# Designing a nanobody against a Lactobacillus DNA-packaging protein

The target is a DNA-packaging protein from Lactobacillus.

Target sequence: MSIKSLLTTVEPEDLQDVKNFCKVDGDLEDQEITGMMLSARRDIIGQVGDRIDDFFDDNWNFKYAVWLKTYHSYNNRDTSSNAMTFEIQDTYNSTINAMKDDYRYRVWLEDKENDHDDGERNEN

Starting nanobody: EVQLVESGGGVVQPGGSLRLSCAASGFLSDVLIMYWYRQAAGIERELIAAIISTGKKHYVDSVKGRFTISRDNSENTMYLQMNSLRAEDTGLYYCARLDRYRNPSGQPYLSISWGQGTLVTVSS

The predicted pose of the binder on its target:
């Protein structure tokens, strides 16, 4: 699934997974939850990186980070103070950092592969 | 709070099997996810398996087909069956659990609990 698709469309399976995590029954809130999921994806992808189009496919850390962020948004939508608790914020940050480490390694691998094809110089 | 106690670690030869257990006690609530992590010397703790409340399971590629996460019906005990063990599986194995609670005003919050770890040594 492309990053463009991830930022615009929530597949039914992904929506159902978030609804299960948030303990939501029924379909009445689907549009609102979809909006929260897209906002979470935009934030997470912006932190990790968007150079590798399939990086987030079948990625547990991405799913888990989206679940945590969406759970927070869903349960705090009626307050002006929406910070995560310290414990959950720490867990969320660790999950993001794991993706950043994997992303940097994947970028390094792709740059190494493309360096063979570029000819004279490797420019990041 | 929740206390997690791992057991079942030990020394085993390559190709052998071990079964880890994680017993939860204390103030238990709606479990959302249970996890196994491992930490090899000099490396950061890595997620290796997870089971979510719906029963869906996740494994990292390095353990797929060799390790099985499971839980008892009470969800108070979680297991990791480890088959076809390799030297690279050596490390400290931690369980963790994500629970959903409600405070006295009825507002939901999440909490994650960690065990102390059980040592697995795969000696050649």
């Amino acid at each position: 699934m492309s990053i463009k698709s991830l930022l615009t469309t929530v597949e039914p399976e992904d929506l159902q997974d978030v609804k299960n995590f948030c303990k939501v029954d029924g379909d009445l809130e689907d549009q609102e939850i979809t909006g929260m999921m897209l906002s979470a994806r935009r934030d997470i992808i912006g932190q990790v990186g968007d150079r590798i189009d399939d990086f987030f496919d079948d990625n547990w850390n991405f799913k888990y980070a989206v679940w945590l962020k969406t759970y927070h948004s869903y349960n705090n939508r009626d307050t002006s103070s929406n910070a995560m608790t310290f414990e959950i914020q720490d867990t969320y940050n660790s999950t993001i950092n794991a993706m950043k480490d994997d992303y940097r390694y994947r970028v390094w691998l792709e740059d190494k592969e493309n360096d063979h094809d570029d000819g004279e110089r490797n420019e990041n | 709070e929740v206390q997690l106690v791992e057991s079942g670690g030990g020394v085993v030869q390559p190709g052998g099997s071990l079964r880890l257990s994680c017993a939860a006690s204390g103030f238990l609530s709606d479990v959302l996810i249970m996890y196994w992590y491992r930490q090899a010397a000099g490396i950061e703790r890595e997620l290796i398996a997870a089971i979510i409340s719906t029963g869906k399971k996740h494994y990292v590629d390095s353990v797929k087909g060799r390790f099985t996460i499971s839980r008892d019906n009470s969800e108070n005990t979680m297991y990791l069956q480890m088959n076809s063990l390799r030297a690279e599986d050596t490390g400290l194995y931690y369980c963790a659990r994500l629970d959903r609670y409600r405070n006295p005003s009825g507002q939901p919050y999440l909490s994650i609990s960690w065990g102390q770890g059980t040592l697995v040594t795969v000696s050649s």

Nothing here has been measured: all structures and effects on binding are computed predictions.

## Round 1

The nanobody substitutions L32I, S53G, K56D and I112V are together predicted to be severely damaging, so the starting sequence remains the working design. The variant has no reliable pose, leaving only the old contacts to interpret.

K56, in the binder's CDR2 loop, forms salt bridges with target E13 and D17, two acids that would probably repel an aspartate. The other substitutions may contribute: binder L32 rests against target F21, S53 grazes target K23, and I112 meets target E87 through packing and a backbone hydrogen bond.

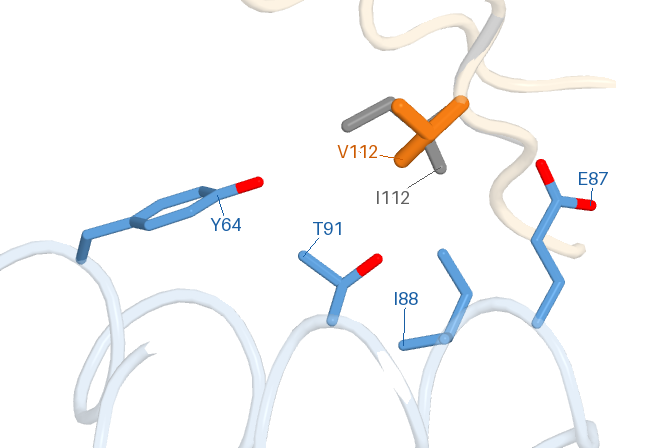
I112V is overlaid on the earlier pose near target Y64, E87, I88 and T91, with the old side chain gray, the new one orange and target residues blue. Only one of the repeated predictions is pictured each time, with dashes for its possible hydrogen bonds; the text counts only contacts that most of the models share.

## Round 2

Combining Y35W, I52L, I112V and S113N is expected to hurt badly, and the set is dropped. In the working design, Y35 of CDR1 packs against target Y64 and hydrogen-bonds to it, I52 lies against target W60 and W67, and I112 and, faintly, S113 touch target E87. Tryptophan adds bulk and removes the tyrosine hydroxyl, a plausible cause, but the variant cannot be placed with confidence and the four effects cannot be separated.

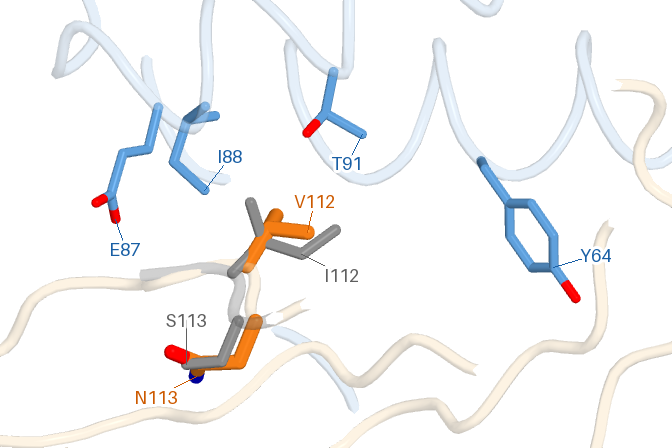
I112V and S113N are shown beside target Y64, E87, I88 and T91.

## Round 3

H58K alone is predicted to impair binding greatly, so histidine stays. Its ring, in CDR2, packs against target W60, and with lysine no dependable complex emerges. A flexible, charged chain probably makes a poor replacement for a flat ring beside tryptophan.

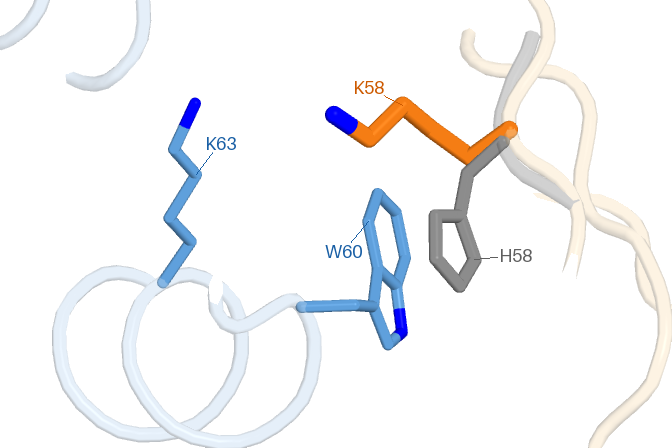
H58K is overlaid on the earlier pose beside target W60 and K63.

## Round 4

L32I, L98G, R100S and I112V are predicted to be highly damaging as a group and are discarded. Binder L32 and L98 both cover target F21, while R100 in CDR3 lies along target K23 and Y71. Glycine and serine would remove much of that packing, which may explain why no convincing pose is found, although L32I and I112V could share the blame.

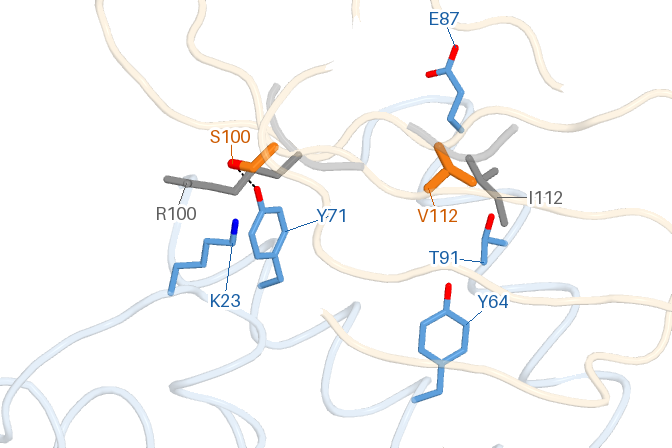
I112V and R100S appear with target K23, Y64, Y71, E87 and T91.

## Round 5

S29G, I52L, Q107R and I112L together are predicted to improve binding, and all four enter the working design.

In CDR3, Q107 only brushes target N75, whereas the longer arginine hydrogen-bonds to that residue's backbone. L112 gives up the isoleucine's contacts with target E87 and packs against target T91 instead. L52 keeps a hydrophobic side chain against target W60 and W67, and binder position 29 makes no lasting contact before or after. Elsewhere, binder L32 gains a contact with target K23. The new hydrogen bond is an attractive explanation, but no single substitution can be credited.

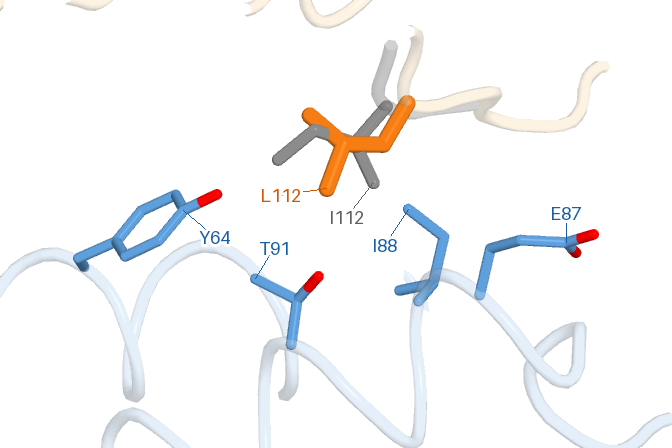
I112L is shown among target Y64, E87, I88 and T91.

## Round 6

H58V is expected to hurt considerably and is not kept. Valine still touches target W60, but binder A50 loses its contact with that ring, and binder K56 loses its salt bridge to target E13. The short, branched side chain seems to alter how CDR2 sits, so that its neighbours pay the cost.

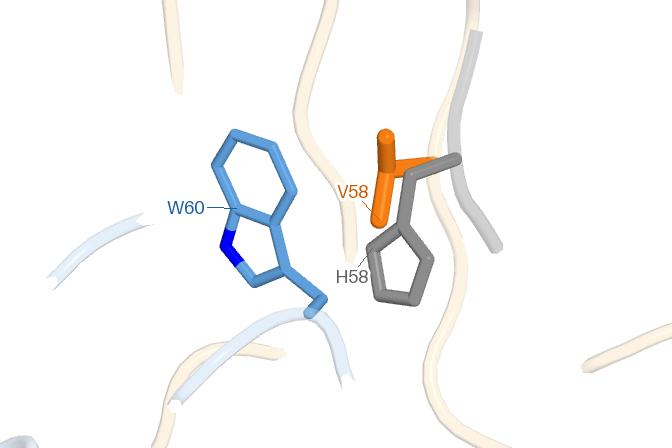
H58V is shown next to target W60.

## Round 7

The set I33V, R107Y, L110I and L112Q is predicted to impair binding severely, leaving the working design unchanged. No trustworthy pose results. Binder I33 touches target F21, W60, Y64 and W67, and L110 fits against target F21, Y71 and I88. Shortening one and rebranching the other could loosen this largely aromatic contact. The set also replaces the arginine that bonds to target N75 and puts a polar amide beside target T91.

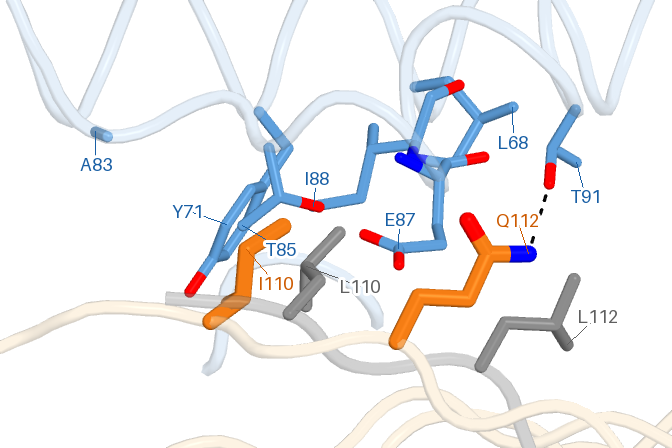
L110I and L112Q appear with target L68, Y71, E87, I88 and T91.

## Round 8

A50Y is predicted to be very damaging, and alanine is retained. Its methyl group, in CDR2, sits directly against target W60. The variant has no credible pose, most likely because a tyrosine ring cannot fit in so small a space.

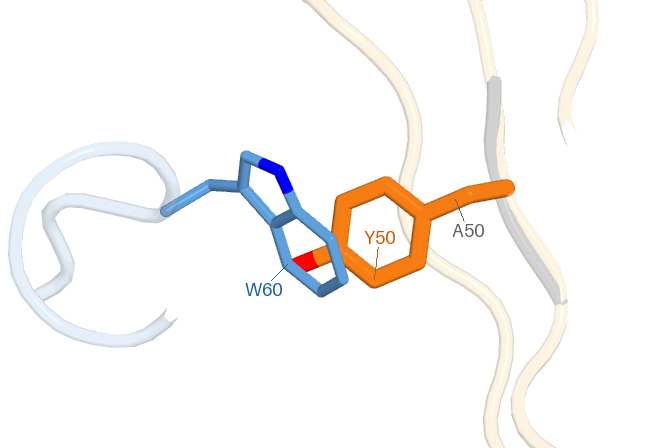
A50Y is overlaid on the earlier pose beside target W60.

## Round 9

With L110F, binding is predicted to be greatly impaired, so leucine stays. It nestles against target F21, Y71 and I88, whereas the phenylalanine variant cannot be placed reliably. Aromatic neighbours do not guarantee a place for another ring, which here is probably too large or too rigid.

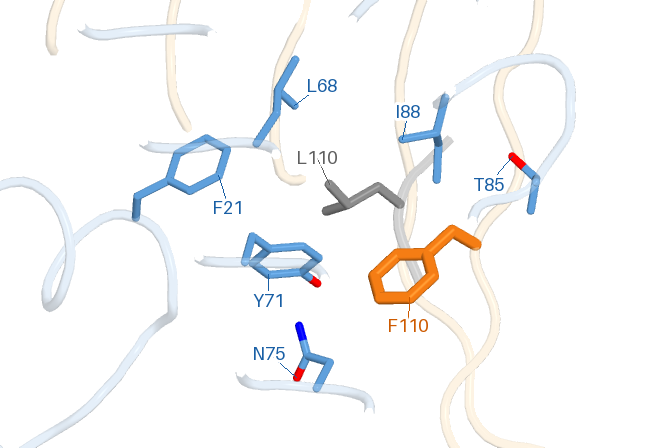
L110F is shown with target F21, L68, Y71, N75, T85 and I88.

## Round 10

Y35F, L98I, Y109E and L110V are jointly expected to hurt a great deal, and none is adopted. Phenylalanine lacks the hydroxyl with which Y35 can bond to target Y64. Isoleucine and valine branch nearer the backbone than the leucines that cover target F21, and glutamate puts a charge where Y109 skims target Y71. Without a dependable pose, any of these remains a possible cause.

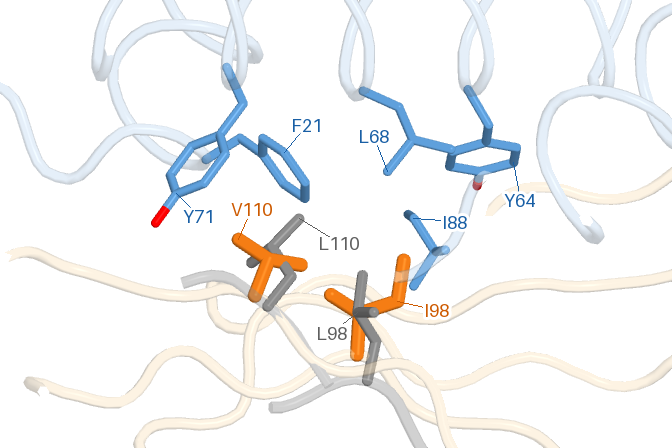
L110V and L98I appear beside target F21, Y64, L68, Y71 and I88.

## Round 11

Y101E, R102L, N103D and L112I are predicted to impair binding, though not drastically, and the working design stands. Binder positions 101 to 103 have no persistent target contact in either version. Position 112 shifts from target T91 to target E87 and I88, and binder P108 loses its contact with target N75. A change in the shape or charge of CDR3 may be responsible, but the contacts do not settle it.

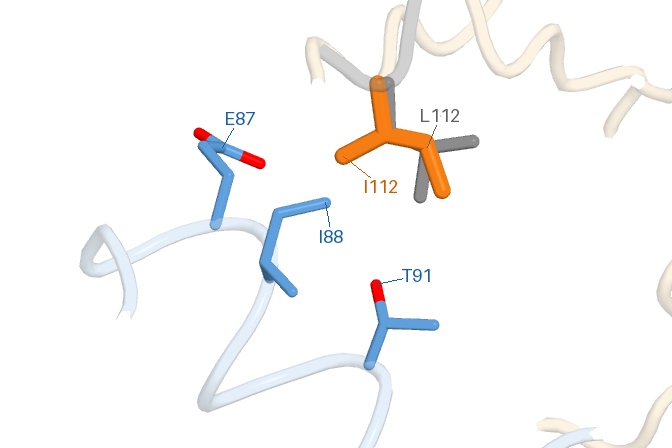
L112I is shown with target E87, I88 and T91.

## Round 12

Y35W, now on its own, is predicted to be strongly damaging and is rejected. Tyrosine offers target Y64 both a ring and a hydrogen bond, and the bulkier indole presumably cannot reproduce that geometry, as no clear pose is found. This substitution could by itself account for round 2.

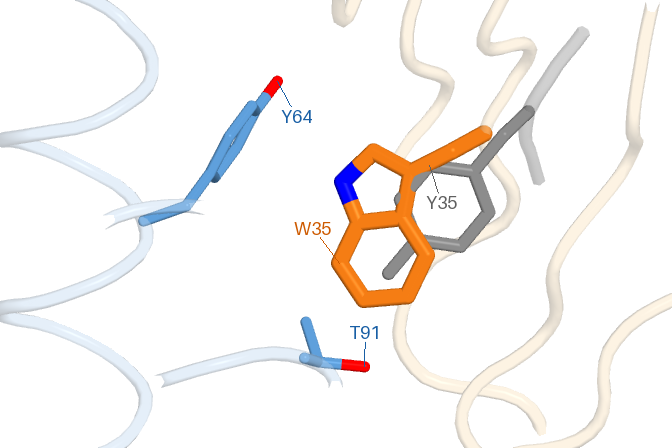
Y35W is shown near target Y64 and T91.

## Round 13

L52F is expected to hurt sharply, so the working design keeps leucine. Both isoleucine and leucine pack here against target W60 and W67, but phenylalanine yields no reliable complex. The site appears to suit a medium aliphatic side chain and to lack room for a ring.

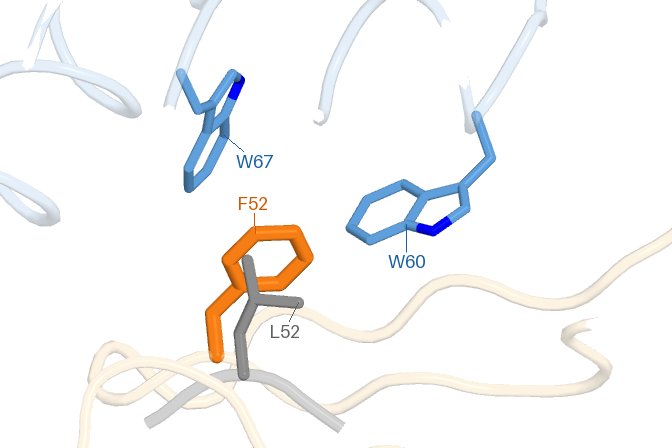
L52F appears beside target W60 and W67.

## Round 14

L110M is predicted to be damaging, though less so than L110F, and is not carried forward. Methionine retains the contacts with target F21, Y71 and I88, but binder I33 no longer touches target W60. The flexible chain may fit the site while seating the nanobody less precisely than leucine does.

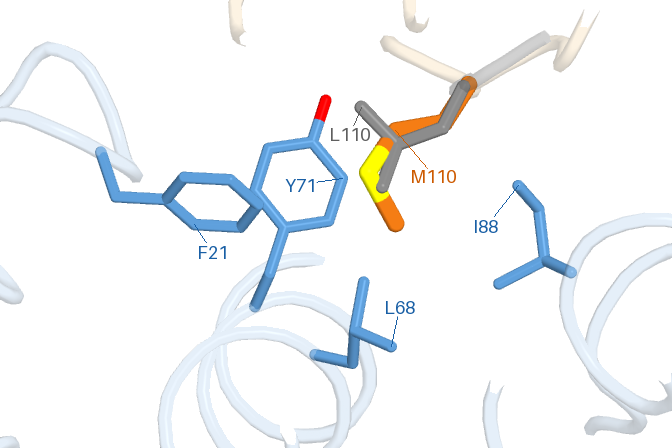
L110M is shown among target F21, L68, Y71 and I88.

## Round 15

Together, L32R, Y35A, L98D and L112V are predicted to impair binding heavily and are set aside. The modelled nanobody adopts a different pose: R32 grazes target H116, A35 grazes target Y105, D98 hydrogen-bonds to that same tyrosine, and V112 has no stable partner. Placing charges beside target F21 and removing the ring that meets target Y64 probably make the original site unfavorable.

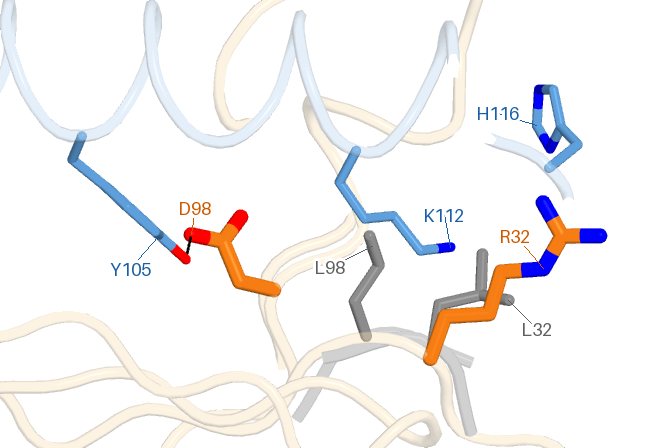
L32R and L98D are shown near target Y105, K112 and H116, with the old binder overlaid on the new pose.

## Round 16

H58P is expected to hurt severely, and histidine again stays. The variant gives no convincing pose. Proline may distort the backbone, but like lysine and valine it also removes the aromatic ring that lies against target W60, the simplest explanation covering all three.

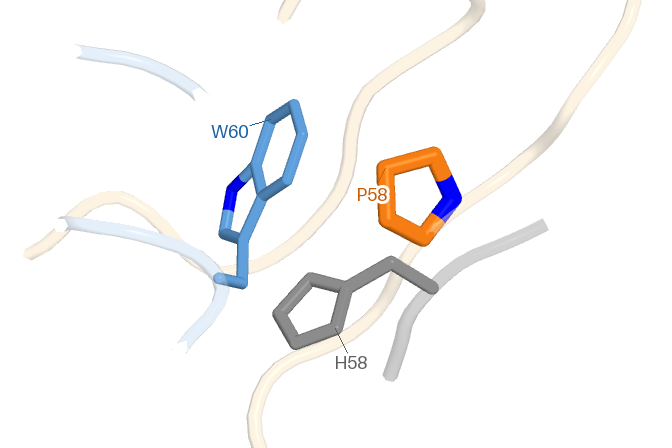
H58P is shown beside target W60.

## Round 17

R100F is predicted to be highly advantageous and joins the working design. Just before this substitution, arginine packs only against target K23, while phenylalanine reaches both target K23 and Y71. Binder D30 in CDR1 also gains packing and a salt bridge with target K23. The ring probably suits the tyrosine and the lysine's hydrocarbon stem, and removing a nearby positive charge may free the lysine to pair with D30.

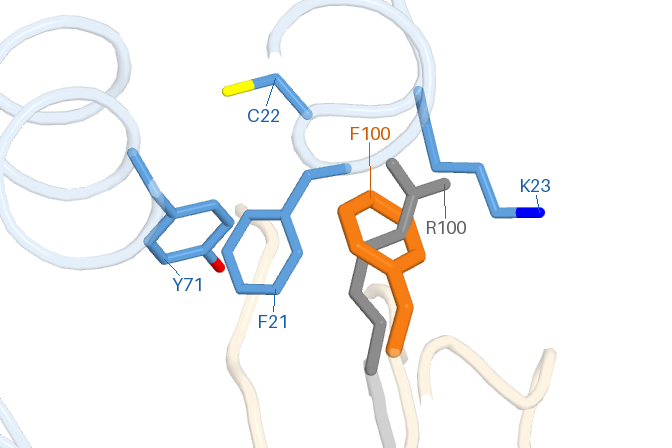
R100F appears with target F21, C22, K23 and Y71.

## The final design

The best design carries S29G, I52L, Q107R and I112L from round 5 and R100F from round 17. Its interface is modelled with confidence, and it is predicted to bind far better than the starting nanobody.

Final sequence: EVQLVESGGGVVQPGGSLRLSCAASGFLGDVLIMYWYRQAAGIERELIAAILSTGKKHYVDSVKGRFTISRDNSENTMYLQMNSLRAEDTGLYYCARLDFYRNPSGRPYLSLSWGQGTLVTVSS

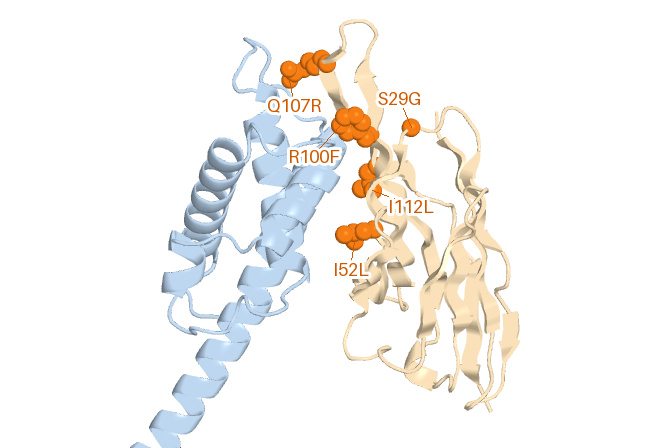
The whole final complex shows the target in pale blue, the binder in pale orange and the side chains that differ from the start as orange spheres.

## What this target wants from a binder

The predictions favor closely fitted hydrophobic side chains over the target's aromatic residues F21, W60, Y64, W67 and Y71. Binder L32, I33, L98 and L110 cover target F21, with leucine preferred to methionine or phenylalanine at 110. Around target W60, the favored binder residues are a small alanine at 50, a medium aliphatic residue at 52 and histidine at 58, supported by framework L47. Target Y64 is best served by tyrosine at binder position 35.

The clearest predicted gain comes from phenylalanine at binder position 100, against target K23 and Y71. Polar contacts complete the modelled interface, though their separate worth is untested: binder D30 pairs with target K23, K56 pairs with target D17, and R107 hydrogen-bonds to target N75 and N76.

The predictions argue against added ring bulk at binder positions 35, 50, 52 and 110, and against lysine, valine or proline at 58. Less directly, the combined substitutions also warn against charges or cavities beside target F21, and against an acid facing target E13 and D17.